Reading substitutions in a minibinder against an MD-2-related protein

The surface that this binder covers is made of a helix, several strand segments and neighbouring loops, where nonpolar and aromatic side chains lie among basic ones. It belongs to an MD-2-related lipid-recognition domain-containing protein from Acalyptratae flies. Nothing here is measured: the structures and all effects on binding are a model's predictions.

Target sequence: MGSLVYLIQLLFFLFLVEKFTNIKCTSLDPEFAHVDHCYLKSVNRTYKYLSLRVNLLQKPVSRIKVNAATWKRYNGYKPSLYNFTVDACKFIKNPKSNPVAHYIYRLFKDYSNVNYTCPFNDDAIVEKLPISFVNNQVTSVLPVPSGDYLFSSHWYFYDIKRVTINVYMTIF

Starting design, a helical minibinder of 70 residues: NDDDEELFMKAIGIGLTAMLKAPDDMPYLAREILEEAIANGDKLSKNVLKELRKMLAIVKAHIKEVEAQQ

The predicted pose of the binder on its target:
């Protein structure tokens, strides 16, 4: 009797970990940007990855700005007090000039073709970014409070918001 | 060097985590975390320290706003 209750509790905990991470990519300007794919894939209970591809239909691109913030869910999403804006073309030339952008970029750099100076002349790709890698990088220095989080980014090309990328994460 | 980059990213990670705690009714803890990171930051670059001080200023302004509503 006690072993079955413990097993059910363990399975319930593992089930919650698996269900709560998502990504949503939205084009606000289909003639400039098309979302080819944007998904999380669960390979097994402990291995999930993120892949996305955004077709940039008006290449080359030389003016890119990103605004991003993290939201935490309580009884609805409540924003963190901190957001940041980065000029992506300027940042890629000197990542250390923007330490917060540098921190975020390290989370996906090795899984992305966004790794050279503007003008950018390719579709934007992130391929098979392991969620465990991201979680380890985020939690390795100070415990992040458990909960549900949204990392929301707004991508401006030539000063017009054309793509949003929303990453939903659960920290246990 | 590579050790310096890890130190810088650890400091930024601490700062960002503090910013997540402030809206959770823990703004005083968030202030303490940021003040300690800056105080122990003698090896951090000026850009990292500038960002941590910016984060601290935001938390301090939030505390003042919360206290004014009491």
């Amino acid at each position: 009797m006690g072993s079955l209750v413990y097993l059910i509790q363990l399975l319930f905990f593992l089930f919650l970990v698996e269900k709560f991470t998502n990504i949503k990519c939205t084009s606000l300007d289909p003639e400039f940007a098309h979302v080819d794919h944007c998904y999380l894939k669960s390979v097994n209970r402990t291995y999930k990855y993120l892949s996305l591809r955004v077709n940039l239909l008006q290449k080359p691109v030389s003016r890119i700005k990103v605004n991003a913030a993290t939201w935490k869910r309580y009884n609805g999403y409540k924003p963190s007090l901190y957001n940041f804006t980065v000029d992506a073309c300027k940042f890629i030339k000197n990542p250390k000039s923007n330490p917060v952008a540098h921190y975020i970029y390290r989370l996906f750099k090795d899984y992305s073709n966004v790794n050279y100076t503007c003008p950018f002349n390719d579709d934007a790709i992130v391929e098979k970014l392991p969620i465990s890698f991201v979680n380890n990088q985020v939690t390795s220095v100070l415990p992040v409070p458990s909960g549900d989080y949204l990392f929301s980014s707004h991508w401006y090309f030539y000063d017009i918001k054309r793509v949003t990328i929303n990453v939903y994460m659960t920290i246990f | 060097n590579d050790d310096d980059e890890e130190l810088f990213m650890k400091a930024i990670g601490i700062g960002l985590t503090a910013m997540l705690k402030a809206p959770d009714d823990m703004p005083y803890l968030a202030r303490e975390i940021l003040e300690e990171a800056i105080a122990n930051g003698d090896k951090l670059s000026k850009n990292v320290l500038k960002e941590l001080r910016k984060m601290l200023a935001i938390v301090k302004a939030h505390i003042k706003e919360v206290e004014a509503q009491q």

At the outset, binder helix 1 runs from the target helix (P99 to R106) past the loop around L142 to the strand residues T70 and K72. Binder helix 3 lies alongside, over target P99, V100, L81 and Y82. Each variant is made from, and compared with, the best design so far, called the working design.

1. Q: Binder T17, in helix 1, rests against target L142, while D24, in the following loop, forms a salt bridge with target K72 and a hydrogen bond with Y74. What does T17I/D24N do?
A: Predicted binding is stronger, and this variant becomes the working design. I17 reaches target V144 as well as L142. N24 stays against target Y74 without the polar bonds, and binder D25 takes over the salt bridge. Isoleucine plausibly suits the nonpolar loop better than threonine, although this pair alone cannot show which substitution matters.

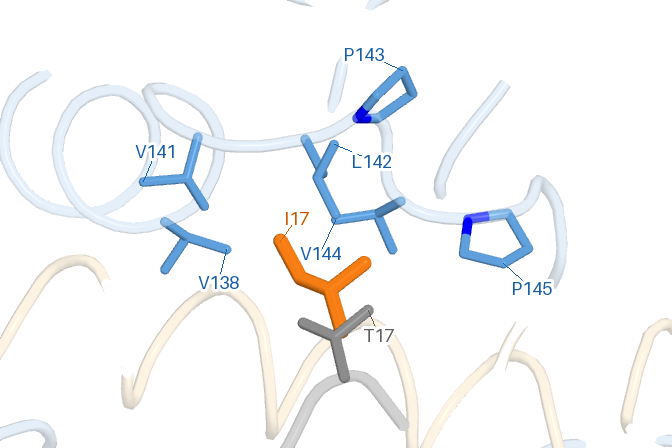
T17I beside target L142 and V144, with the old side chain in gray, the new one in orange and target residues in blue. In every panel, a dashed line is a polar contact in that particular model; only those that persist from model to model count as bonds in the text.

2. Q: Binder P23, at the end of helix 1, touches target L81. How does P23M fare?
A: It ranks higher and is carried forward. M23 lies against target W71, K72 and S80 and makes a backbone hydrogen bond with Y74. Binder K21 now hydrogen-bonds to the backbone of target P143, and N24 to K72, while the D25 salt bridge goes. A long, flexible, nonpolar side chain probably fills a space that proline cannot reach, and the change also frees a backbone NH.

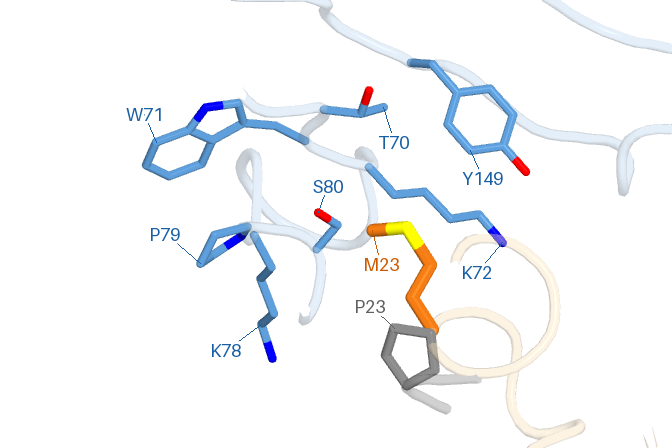
P23M with target W71, K72 and S80.

3. Q: Binder I12, in helix 1, sits against target P99, V100 and Y103, and H62, in helix 3, meets target L81. What follows from I12S/H62W?
A: The modelled interaction gets much weaker, so the working design stays. S12 retains only target Y103, while W62 still meets L81. Stripping nonpolar cover from the target helix is a likely cost, but the bulky tryptophan may contribute too.

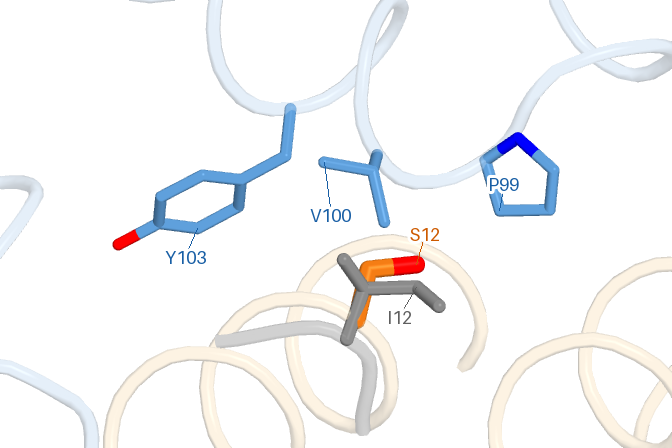
I12S with target P99, V100 and Y103.

4. Q: Binder N1, at the start of the chain, has no lasting contact with the target. Does N1D change anything?
A: It is predicted to be neutral and is not kept. D1 only grazes target K96. The charges are complementary, but a chain end is probably too mobile and exposed to make much of that.

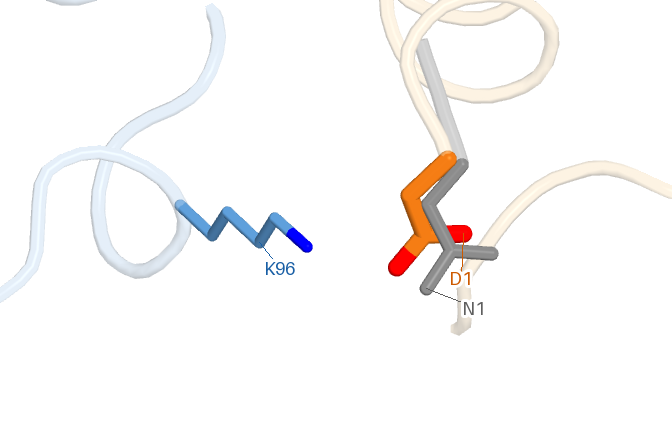
N1D near target K96.

5. Q: Binder N24 now hydrogen-bonds to target K72 and Y149 and lies against P145. What is the effect of N24Y?
A: It is expected to hurt and is set aside. Y24 leans on target K72 and Y74 and hydrogen-bonds to the backbone of K78. Asparagine's hydrogen bonds are gone, as is the backbone bond from binder M23 to target Y74. The large ring seems to disturb a corner that better suits a small polar residue.

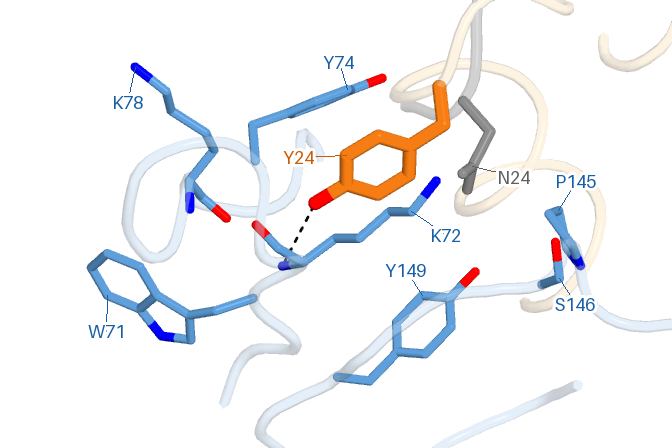
N24Y among target K72, Y74, K78, P145 and Y149.

6. Q: Binder L20, in helix 1, contacts target T70, and I58, in helix 3, contacts target L81. Where does L20I/I58V rank?
A: It ranks about level with the working design, which is retained. I20 meets target P145 and Y149 in place of T70, and V58 still reaches L81. Both sites appear to tolerate a similar aliphatic residue, unless opposing effects cancel.

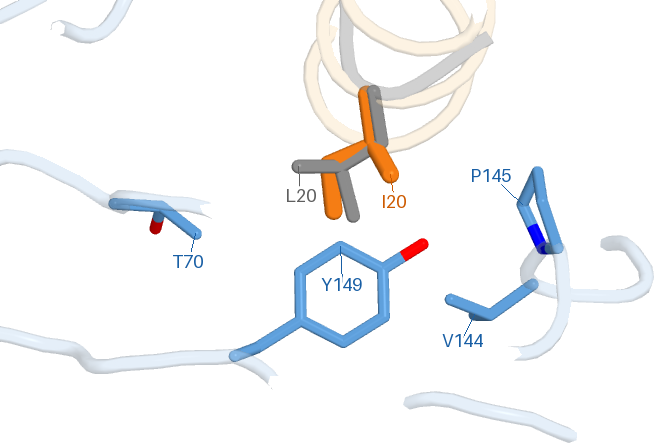
L20I with target T70, P145 and Y149.

7. Q: N24D restores the starting residue at a position where asparagine hydrogen-bonds to target K72 and Y149. What happens?
A: Predicted binding is essentially unchanged, and N24 stays. D24 forms a salt bridge with target K72, while binder K21 loses its bond to the backbone of P143. Either small polar residue can evidently partner the lysine. This hints that T17I drives the gain in variant 1, though position 23 has changed since then.

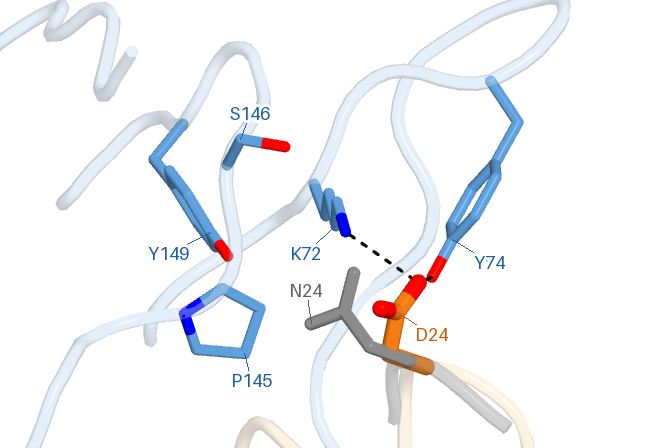
N24D with target K72, P145 and Y149.

8. Q: In binder helix 1, I14 lies against target V141 and L142, and A22 just brushes target L81. What comes of I14W/A22F?
A: The pair is predicted to be strongly deleterious and is dropped. F22 settles against target L81, but W14 hardly reaches V141 and L142. Binder L16 also loses target V100, and H62 loses L81. The added bulk may unsettle how the helices sit, with either ring possibly responsible.

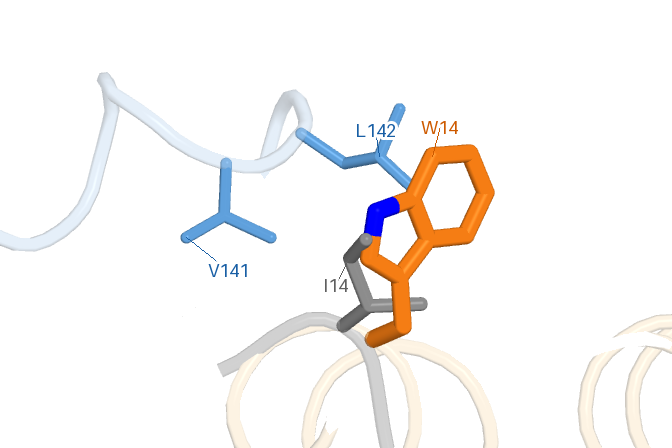
I14W beside target V141 and L142.

9. Q: Binder L16, in helix 1, nestles among target Y82, V100 and Y103, while E51, in helix 3, hydrogen-bonds to Y82 and touches V100. How does L16F/E51W compare?
A: It ranks far lower, leaving the working design in place. F16 trades target Y82 for F84, and W51 both hydrogen-bonds to Y82 and rests on it. Farther off, binder E5 and M9 lose target H102, and E6 loses its salt bridge with R106. Two large rings in the same area may crowd it and shift helix 1.

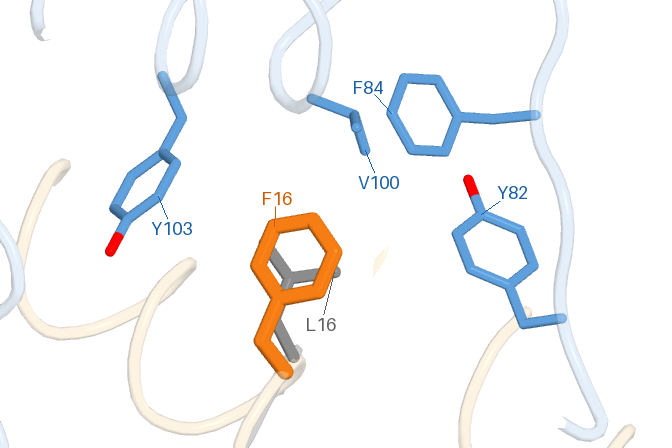
L16F among target Y82, F84, V100 and Y103.

10. Q: Binder V48, in helix 3, rests on target P99. What does V48A do to the modelled interaction?
A: The modelled interaction gets weaker, and V48 is kept. A48 scarcely reaches target P99, and neighbouring binder N47 loses its hydrogen bond to the backbone of K96. Valine's branched side chain probably covers the proline ring and helps seat helix 3 in a way that a methyl group cannot.

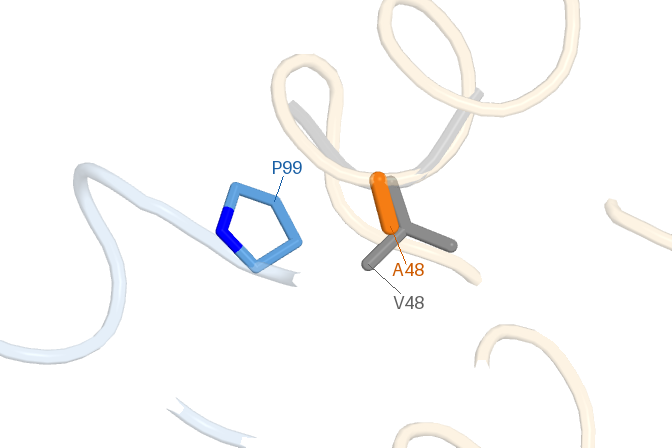
V48A next to target P99.

11. Q: Binder E5, early in helix 1, touches target H102 and forms a salt bridge with R106, and E51 hydrogen-bonds to target Y82. What is expected of E5H/E51H?
A: It is expected to hurt greatly and is not adopted. H5 keeps target H102 but loses the salt bridge. H51 lies against target P99 and V100 without the bond to Y82. Removing two acids, each with a polar partner, is a plausible cause, although their shares cannot be separated.

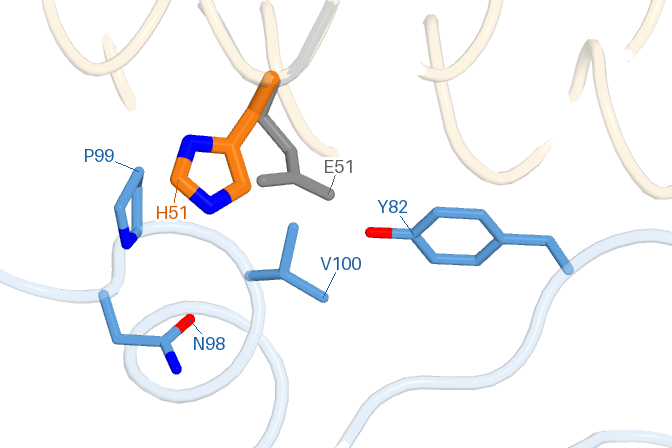
E51H with target Y82, P99 and V100.

12. Q: Binder F8, in helix 1, makes no consistent contact with the target. How does F8D turn out?
A: It is predicted to be beneficial and joins the working design. D8 makes no consistent contact either, though binder M9 now reaches target P99. The contacts do little to explain this result. Replacing an unpartnered aromatic with an acid might suit the nearby basic surface, but that is conjecture.

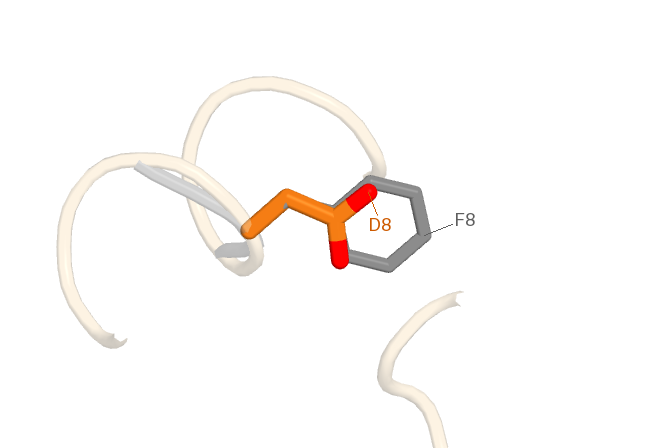
F8D, with no target residue close enough to be drawn.

13. Q: Binder M23 lies against target W71, K72 and S80, with a backbone hydrogen bond to Y74. What does M23K bring?
A: Predicted binding is weaker, so methionine remains. K23 gives up those contacts for target L81, and binder K21 loses its hold on P143 and P145. Lysine is also long and flexible, but its positive tip is probably unwelcome near target K72 and K78.

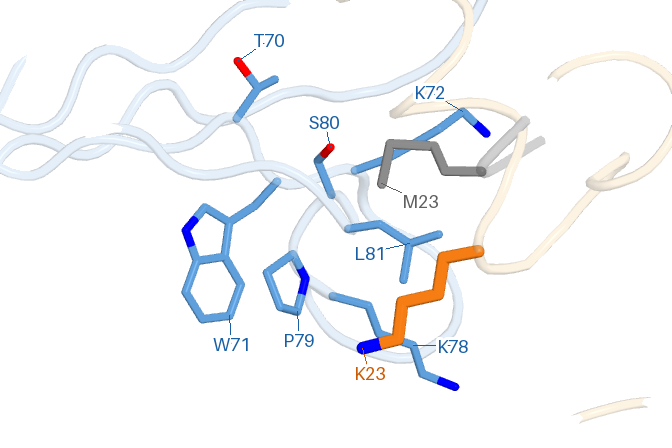
M23K with target W71, K72, K78, S80 and L81.

14. Q: Binder I17 covers target L142 and V144. Does I17L alter the ranking?
A: The ranking is about the same, and I17 is retained. L17 touches the same residues and adds target V141. This loop seems to favor an aliphatic partner without being particular about where it branches.

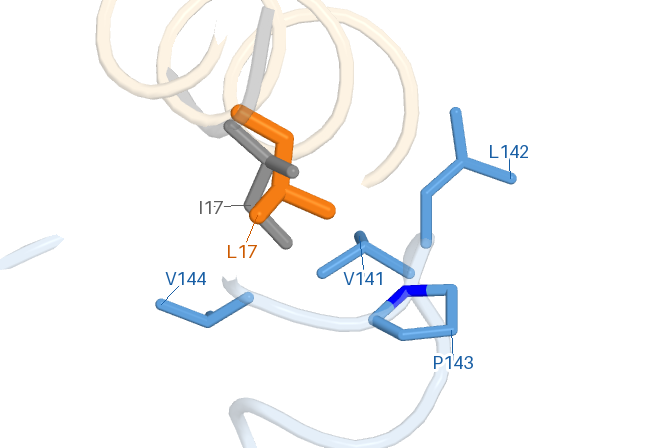
I17L with target V141, L142 and V144.

15. Q: Binder M23 sits by target W71, K72 and S80, and E51 hydrogen-bonds to target Y82. What results from M23Y/E51L?
A: The variant ranks far lower and is discarded. Y23 keeps target S80 and the backbone bond to Y74 but loses W71 and K72. L51 touches target Y82 and V100 and cannot hydrogen-bond through its side chain. A rigid ring may fit less well than methionine, and the lost bond may add to the cost, but neither substitution is tested alone.

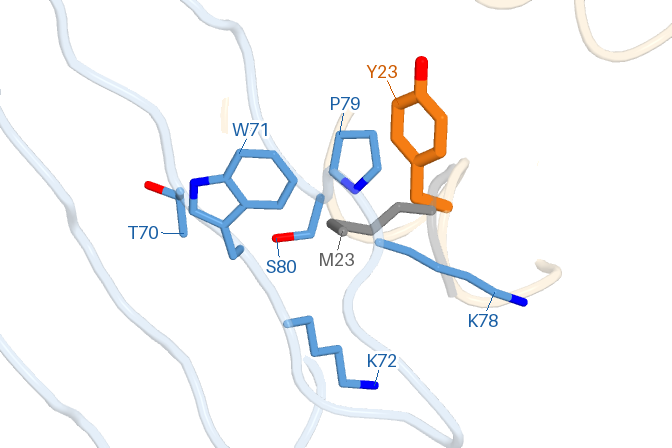
M23Y with target W71, K72 and S80.

16. Q: Binder E6, in helix 1, forms a salt bridge with target R106. What is predicted for E6W?
A: It is predicted to be deleterious, and E6 stays. W6 finds no stable partner on the target, and binder E5 loses its own salt bridge with R106. The two glutamates probably work together to hold this end of the helix near the arginine.

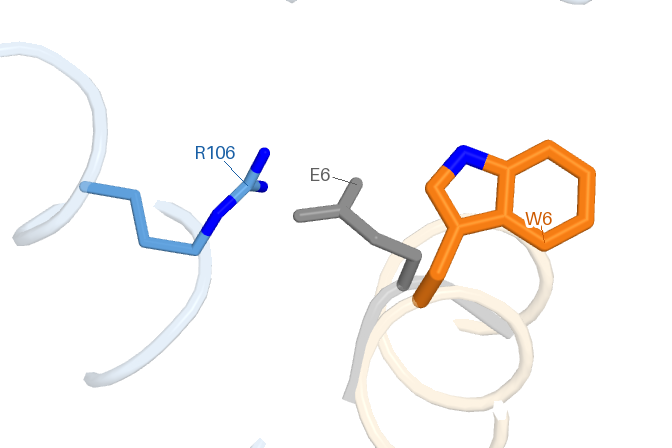
E6W near target R106.

17. Q: Binder E5 engages target H102 and R106, while M23 engages target W71, K72, S80 and Y74. How does E5A/M23P perform?
A: Predicted binding is much weaker, and the working design stands. A5 is left with a glancing contact to target R106. P23 returns to target L81, and the hydrogen bonds from binder K21 to P143 and from N24 to K72 disappear. Undoing the gain of variant 2 likely explains part of the drop, and the lost salt bridge may add to it.

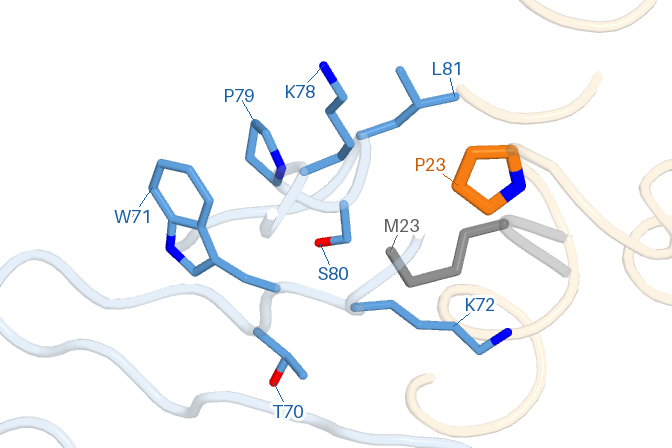
M23P with target W71, K72, S80 and L81.

The best design overall is variant 12, which carries F8D/T17I/P23M/D24N. It ranks far higher than the starting design, and its interface is predicted with confidence.

Final sequence: NDDDEELDMKAIGIGLIAMLKAMNDMPYLAREILEEAIANGDKLSKNVLKELRKMLAIVKAHIKEVEAQQ

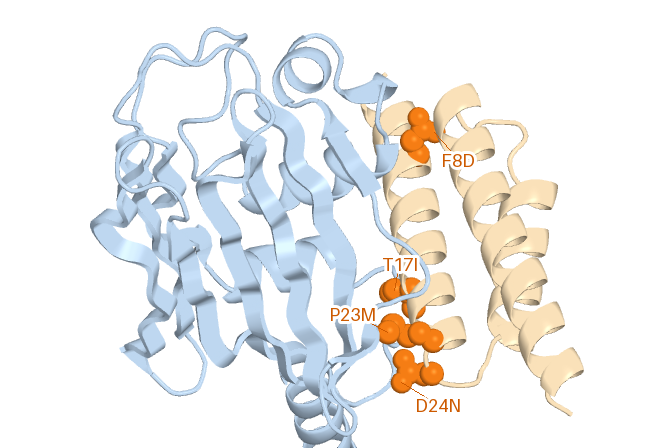
The whole final complex, with the target in pale blue, the binder in pale orange and the side chains that differ from the start as orange spheres.

On this target, the predictions favor a nonpolar centre with polar partners at its edges. Binder M9, I12, L16 and V48 cover the target helix around P99, V100 and Y103, while M19, M55, I58 and H62 cover target L81 and Y82. Against the target's L142 loop, they favor aliphatic residues, with isoleucine at binder position 14 and isoleucine or leucine at 17. Methionine is the best residue tried at 23, beside target W71 and K72.

At the edges, the predictions favor asparagine or aspartate at binder position 24 for target K72, and glutamates at 5 and 6 for target R106. Aspartate is preferred to phenylalanine at 8, for uncertain reasons. Binder E51, which hydrogen-bonds to target Y82, also seems worth keeping: every variant replacing it ranks far lower, though each carries a second substitution.

The predictions disfavor shrinking V48, placing lysine or proline at 23, and putting large aromatics at 6 or 24. Variants with a serine at 12 or new aromatic rings at 14, 16, 22, 23, 51 or 62 also rank far lower, but those changes come in pairs, so the case against each one is less certain.